Designing a minibinder for the nitrogen regulatory IIA component

The binder covers a surface of helices, strands and loops, where hydrophobic side chains lie among several arginines. This surface belongs to the nitrogen regulatory IIA component of the PTS system from Rhizobiaceae. All complexes here are modelled, and all binding outcomes are predictions rather than measurements.

Target sequence: MKLQDFLPSENIVVGVQAGSKDQVLRLLAEIASKKCGLAAVDISKGLLDRERLGSTGIGDGIAIPHARFEELREPLCLCAKLAKPLDFDAMDGQPVDVVILLLSPANAGRDGLNMLSCVARKFRDERILPKIGQAGSAEEIYAILTS

Starting binder, 94 residues: QEEEIMEEAEEIREEMIEMEENGDDDEEMNELVIEFAYEFAEEQVEEHKDIKLTDREDFAEDIIILILFKGPKKEFGPEEIAEQIMEVFEKLAQ

Predicted complex (target, then binder):
Amino acid sequence: MKLQDFLPSENIVVGVQAGSKDQVLRLLAEIASKKCGLAAVDISKGLLDRERLGSTGIGDGIAIPHARFEELREPLCLCAKLAKPLDFDAMDGQPVDVVILLLSPANAGRDGLNMLSCVARKFRDERILPKIGQAGSAEEIYAILTS
Amino acid sequence: QEEEIMEEAEEIREEMIEMEENGDDDEEMNELVIEFAYEFAEEQVEEHKDIKLTDREDFAEDIIILILFKGPKKEFGPEEIAEQIMEVFEKLAQ
């Protein structure tokens, strides 16, 4: 499984403005709602419920908020480059610059884990986030993520 | 308990480093980490009645992130991995 198999270029958003973790998750839930048909409030509740178990800010400027939804039929992935670094309560205490949202069907089995693994491996390369930081468009970010 | 987690984390980390040095396929590495994380999460759920069965997926996801994102880096050793795994477990056990 490659990142481009579940992250289309139209799901990459730049210049996302949010003042808090809750606000960015609600904003991304609204974007996701338009693409998958679930109610935005149900998406944001699922993401915030997962966040209560522990921050999905994995460190080094990256967060991967994720949750499972019973009414979701297809996985959905979004990539958001934030306009400003955001306090996400990340594991390393660093602010977050990029948020990768992953919504999975509740019955997806290992497919949700495979997507999460793919994203985590891509961002393990320390050169990826700085390149995204210099990118000015969703097309540039897509080229970085799929190279 | 903590010693056992550190030993398992070190074994998986060294295997991942070896796979990267050999140029092994990304999918083989993902499969290794997923199997470890899922089996480990299932064992912890069975040993701890305060963890819901649905929470094992959340635990496995956090273990996958720790191992794939942090584990191969030289400055992030097995003690740090074990501490992070224990923190995730403690949060889920609440």

Substitutions are always in the binder, and the residues they touch are the target's. The starting binder is the first running best, and substitutions carry forward only when a design replaces it.

Problem: Binder Tyr38, in helix 2, rests against target Arg110 and Leu113. True or false: Tyr38Phe is predicted to bind less tightly than the running best.

Solution: True. No reliable binding arrangement emerges, so contacts cannot explain the cost of removing the hydroxyl.

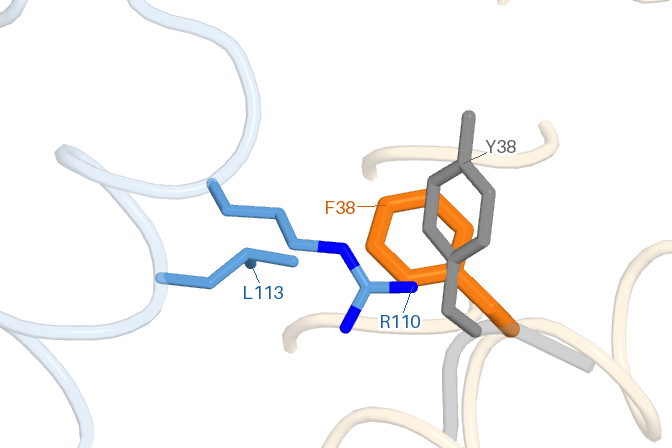
Tyr38Phe beside target Arg110 and Leu113, with the old side chain gray, the new one orange and target residues blue. In every panel, a dashed line is a polar contact in that particular model; the text counts only contacts that most of the models share.

Problem: Binder Ile34 and Tyr38 both touch Arg110 and Leu113, while Phe69, in helix 3, covers target Ile58, Gly59, Asp60, Phe123 and Arg124. Would Ile34Gln/Tyr38Phe/Phe69Asp lose grip?

Solution: Yes, its predicted grip loosens, and its placement is uncertain. A carboxylate probably suits Phe69's partly hydrophobic site poorly, but Tyr38Phe is already harmful alone.

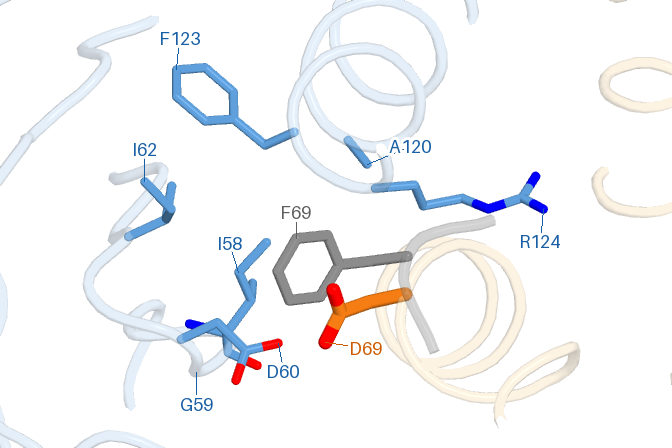
Phe69Asp with target Ile58, Asp60, Phe123 and Arg124.

Problem: Binder Glu35 forms a salt bridge with Arg110, binder Ile64 touches Leu113 and Ser117, and Leu92, in helix 4, meets Leu53. Is Glu35Asp/Ile64Ala/Leu92Glu a stronger binder?

Solution: No, it is predicted to bind about as well. Asp35 keeps the bridge, Ala64 keeps Leu113, and Glu92 only grazes Arg50 and Leu53. The lost packing appears dispensable.

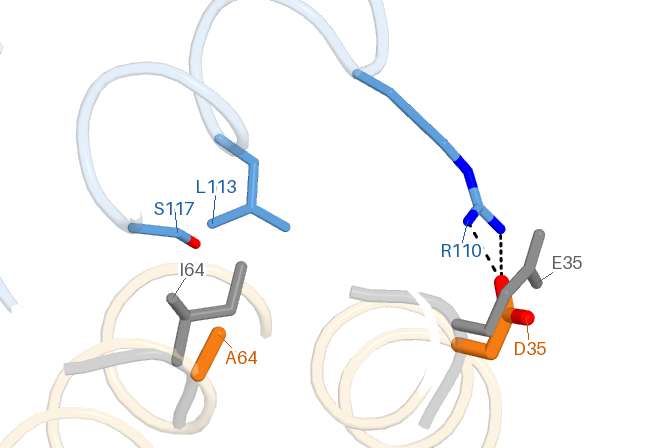
Ile64Ala and Glu35Asp with target Arg110, Leu113 and Ser117.

Problem: Tyr38Ile replaces the ring lying against Arg110 and Leu113 with a branched side chain. Is it an upgrade?

Solution: No, more of a predicted sidegrade. Ile38 touches only Leu113, suggesting that neither ring nor hydroxyl is essential.

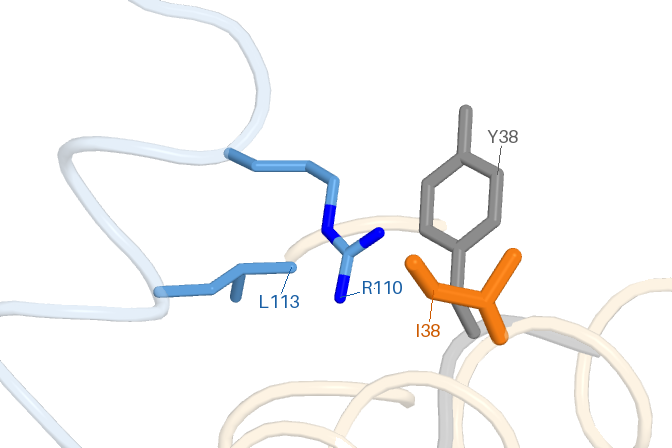
Tyr38Ile with target Arg110 and Leu113.

Problem: Binder Leu66, in helix 3, just brushes target Met91. Judge Leu66Phe: does binding drop?

Solution: Yes, predicted binding drops, with no well-defined complex. The larger ring may disturb the binder's own packing, but the faint original contact explains little.

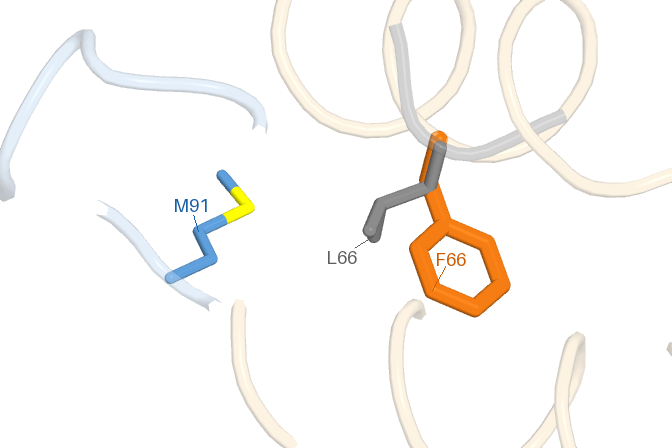
Leu66Phe with target Met91.

Problem: Binder Ile65, in helix 3, sits against target Ile58 and Leu116. Predict the consequence of Ile65His for target engagement.

Solution: Probably weaker engagement, and the model cannot place the binder reliably. A polar ring likely fits these two aliphatic partners poorly.

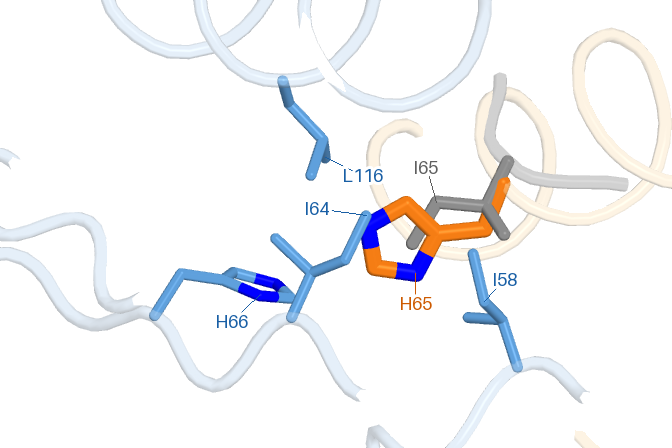
Ile65His with target Ile58, Ile64, His66 and Leu116.

Problem: Binder Ile65 and Phe69 share target Ile58, and loop residue Glu75 lies near the like-charged target Glu126. True or false: Ile65Lys/Phe69Leu/Glu75Ala binds less tightly than the running best.

Solution: True, by prediction, and its contacts are unresolved. Burying lysine or losing the aromatic ring may outweigh any relief from repulsion.

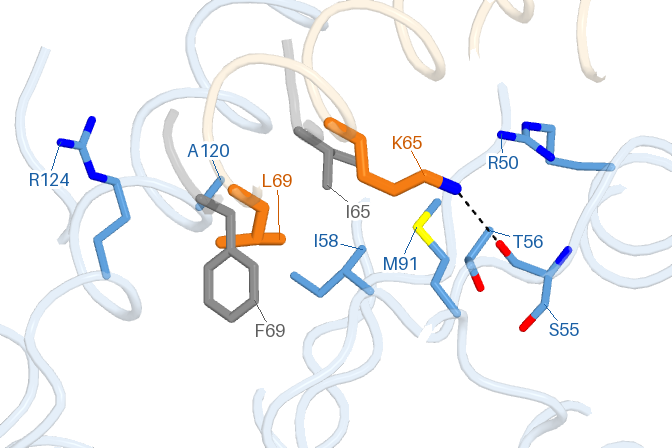
Phe69Leu and Ile65Lys with target Arg50, Ile58, Ala120 and Arg124.

Problem: Binder Asp62, in helix 3, forms a salt bridge with Arg50. If Asp62Tyr were made, would it lose grip?

Solution: No, its modelled grip stays about the same. Tyr62 lies against Arg50, Gly54 and Met91, so packing may compensate for the lost charge pair.

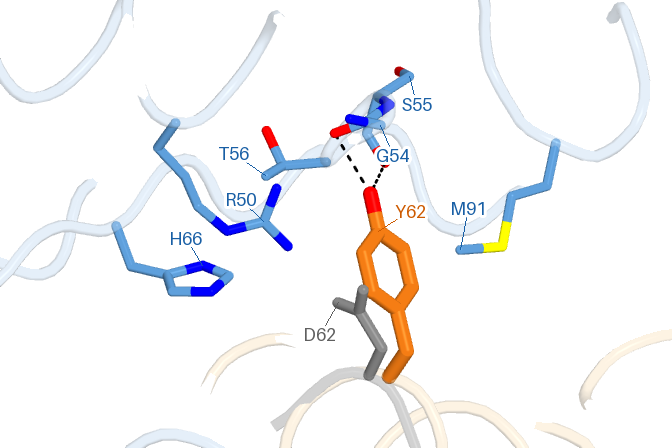
Asp62Tyr with target Arg50, Gly54 and Met91.

Problem: Binder Glu20, in helix 1, pairs with Arg124; in helix 3, Glu61 bonds to His66 and Arg68, and Phe69 spans Ile58 and Phe123. Is Glu20Gln/Glu61Gln/Phe69Met a stronger binder?

Solution: No, it is predicted to be weaker, with no dependable binding mode. Two salt-bridging charges and a ring disappear together, so the cause cannot be isolated.

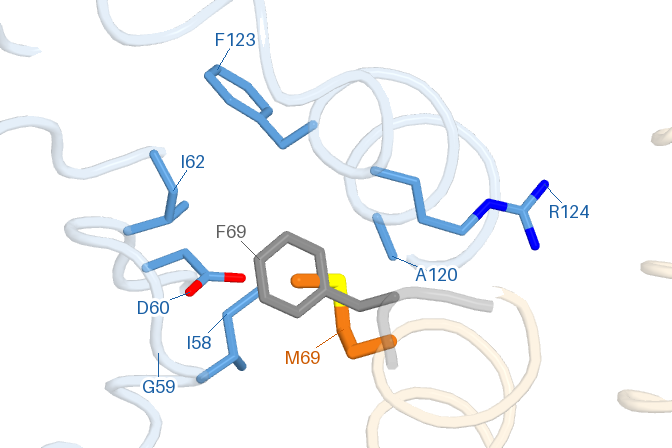
Phe69Met with target Ile58, Asp60, Phe123 and Arg124.

Problem: Binder Glu20 pairs with Arg124, Met29 leans on Arg121, and Leu68 touches Ser117 while its backbone bonds to Arg124. Is Glu20Pro/Met29Asp/Leu68Met an upgrade?

Solution: No, a computed sidegrade. Pro20 and Asp29 make no lasting contact, while Met68 meets Arg121 and keeps the backbone bond. Added packing elsewhere, including binder Lys73 against Arg124, may offset the losses.

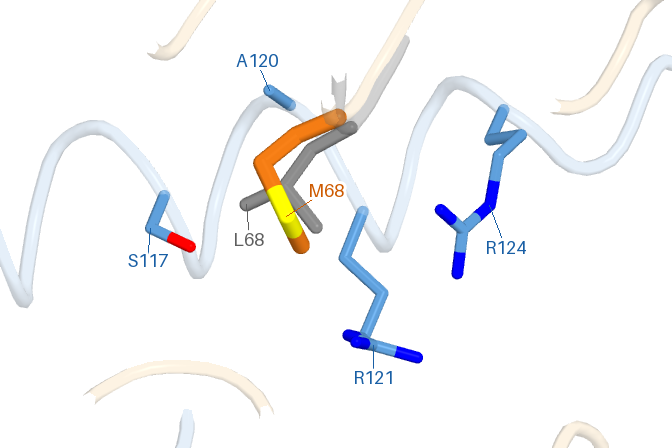
Leu68Met with target Ser117, Arg121 and Arg124.

Problem: Binder Tyr38 touches Arg110 and Leu113, Leu68 touches Ser117, and loop residue Pro72 touches Arg124. Judge Tyr38Asp/Leu68Phe/Pro72Lys: does binding drop?

Solution: No, it is predicted to hold steady. Asp38 gains a salt bridge to Arg110, Phe68 reaches Arg121, and Lys72 stays on Arg124. Binder Asn30 gains hydrogen bonds while Glu27 and Met29 lose their contacts, perhaps an even trade.

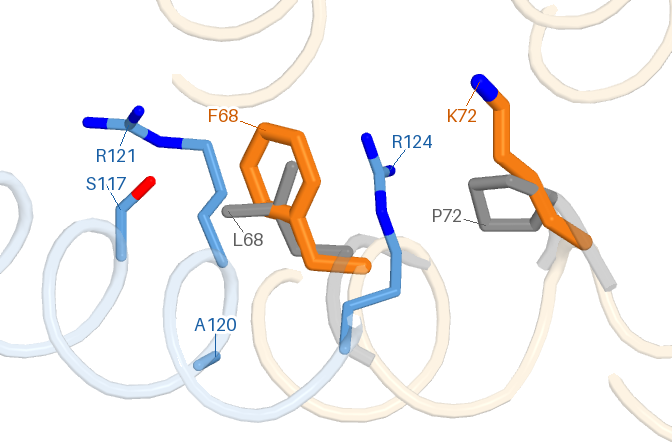
Leu68Phe and Pro72Lys with target Ser117, Arg121 and Arg124.

Problem: Binder Glu27 hydrogen-bonds to the backbone of target Met1, while Ile65 and Phe69 cover target Ile58, Leu116 and Phe123 between them. Predict the consequence of Glu27Ala/Ile65Leu/Phe69Leu.

Solution: Weaker engagement is expected, and no convincing complex forms. Both leucines are hydrophobic, so shape may matter too, although the lost hydrogen bond could contribute.

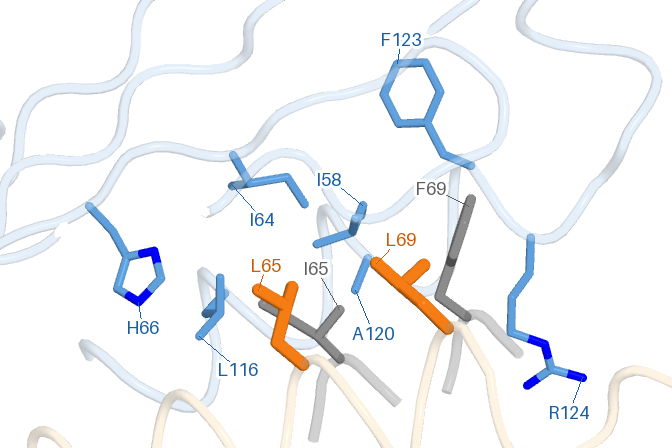
Phe69Leu and Ile65Leu with target Ile58, Leu116 and Phe123.

Problem: Binder Asn30, in helix 2, and Leu68, in helix 3, both touch Ser117, and Ile34 meets Arg110, Leu113 and Asn114. True or false: Asn30Asp/Ile34Val/Leu68Ala binds less tightly than the running best.

Solution: False; it is predicted to bind far more tightly and becomes the running best. Asp30 hydrogen-bonds to Ser117, touches Cys118 and forms a salt bridge with Arg121. Val34 retains Leu113 and Asn114, while Ala68 fits against Ser117 and Ala120 and keeps the backbone bond to Arg124. A complementary charge and smaller side chains plausibly seat the binder better on this target helix, though no single substitution can take the credit.

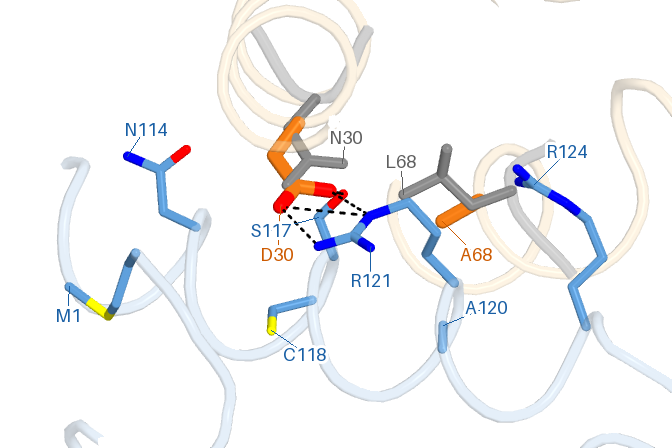
Leu68Ala and Asn30Asp with target Ser117, Cys118, Ala120 and Arg121.

Problem: Binder Asp30 now bonds to Ser117 and Arg121, while Met29 only skims Arg121 and Arg124, and Tyr38 skims Arg110. Would Met29Tyr/Asp30Glu/Tyr38Glu lose grip?

Solution: Yes, its predicted grip loosens greatly. Tyr29 hydrogen-bonds to Arg124 and Glu38 pairs with Arg110, but Glu30 trades the Ser117 hydrogen bond and Arg121 bridge for a bond to the Cys118 backbone. The longer acid may be responsible, though it is not tested alone, and binder Ile64 and Lys73 also lose packing.

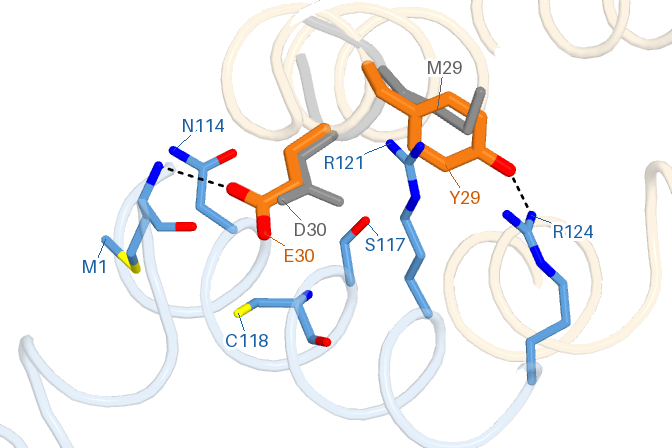
Asp30Glu and Met29Tyr with target Ser117, Cys118, Arg121 and Arg124.

Problem: In the running best, Glu35 in helix 2 hardly reaches Arg110. Is the Glu35Asp variant a stronger binder?

Solution: No, its computed binding is similar. Asp35 forms a salt bridge with Arg110, perhaps too exposed to water to add much.

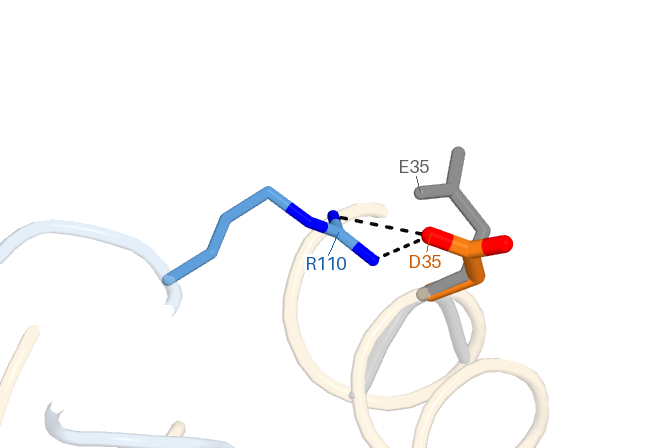
Glu35Asp with target Arg110.

Problem: Binder Glu61 hydrogen-bonds to His66, pairs with Arg68 and touches Leu116. Is Glu61Met an upgrade?

Solution: No, the prediction is a sidegrade. Met61 lies along target His66, Ala67, Arg68 and Leu116, apparently replacing polar bonds with comparable packing.

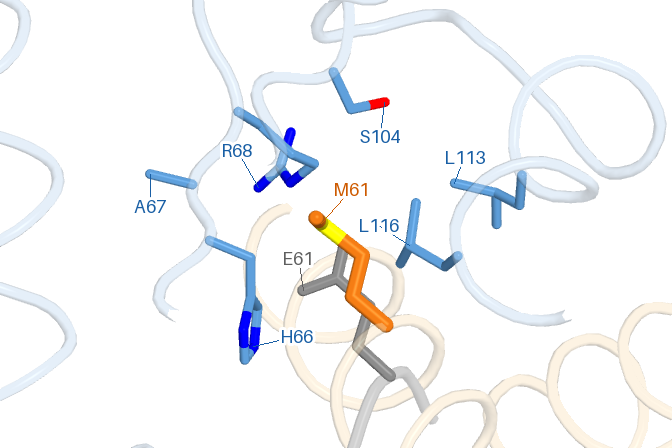
Glu61Met with target His66, Ala67, Arg68 and Leu116.

Problem: Binder Tyr38 makes only glancing contact with Arg110 in the running best. Judge Tyr38Phe in this setting: does binding drop?

Solution: Yes, predicted binding drops again. Phe38 grazes Arg110 and Leu113, and binder Asp58 gains contact with Leu53; neither explains the loss.

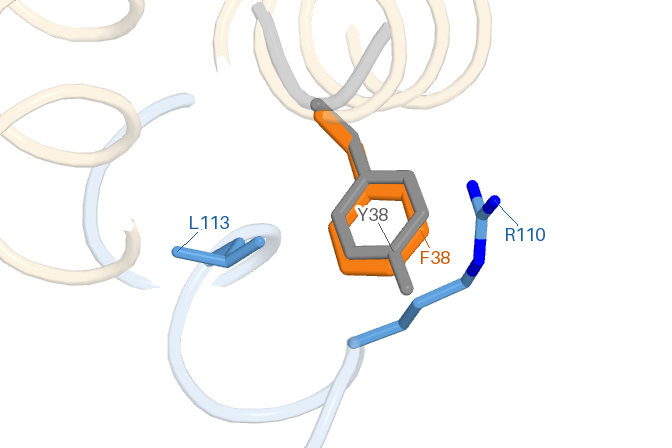
Tyr38Phe with target Arg110 and Leu113.

Problem: Binder Ile64, in helix 3, presses against target Leu113, Leu116 and Ser117. Predict the consequence of Ile64Val for target engagement.

Solution: Stronger engagement is expected, and this design becomes the running best. Val64 keeps all three partners, while binder Ala60 and Glu61 gain contact with Leu113. Trimming one carbon may let helix 3 settle closer.

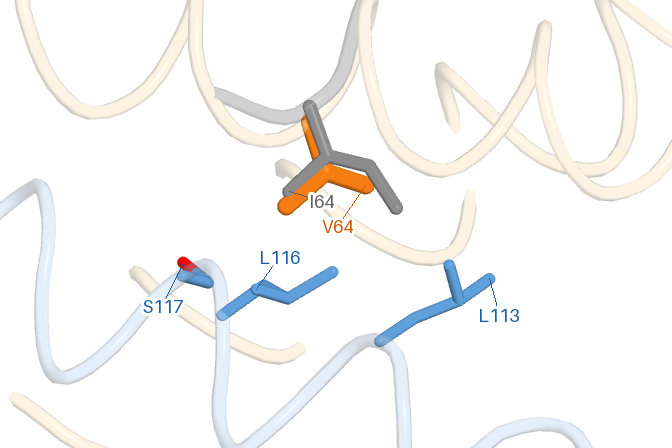
Ile64Val with target Leu113, Leu116 and Ser117.

The best design overall is Asn30Asp/Ile34Val/Ile64Val/Leu68Ala. It is predicted to bind far better than the starting binder, with a confidently modelled interface.

Final sequence: QEEEIMEEAEEIREEMIEMEENGDDDEEMDELVVEFAYEFAEEQVEEHKDIKLTDREDFAEDIVILIAFKGPKKEFGPEEIAEQIMEVFEKLAQ

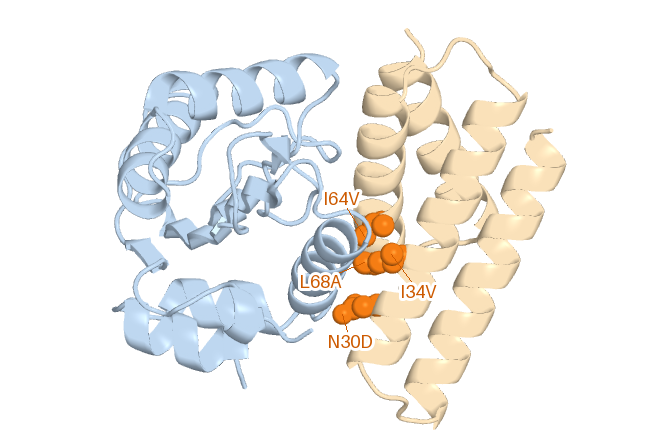
The whole final complex, with the target pale blue, the binder pale orange and side chains that differ from the start as orange spheres.

The predictions favor compact side chains against the target helix running from Leu113 to Arg121: valine at binder position 64 and, as a group, Asp30, Val34 and Ala68, with the short acid reaching target Ser117 and Arg121. Smaller is not automatically better, since the design containing Ala64 gains nothing. They also favor keeping binder Ile65 and Phe69 over target Ile58, Leu116 and Phe123. Every design altering either fares worse, although Phe69 is never changed alone.

Around this core, binder acids meet target arginines, but positions 61 and 62 accept methionine and tyrosine respectively, and an added bridge to Arg110 brings no predicted gain. The predictions argue against polar or charged residues at binder position 65, phenylalanine at 38 or 66, and the combination Met29Tyr/Asp30Glu/Tyr38Glu.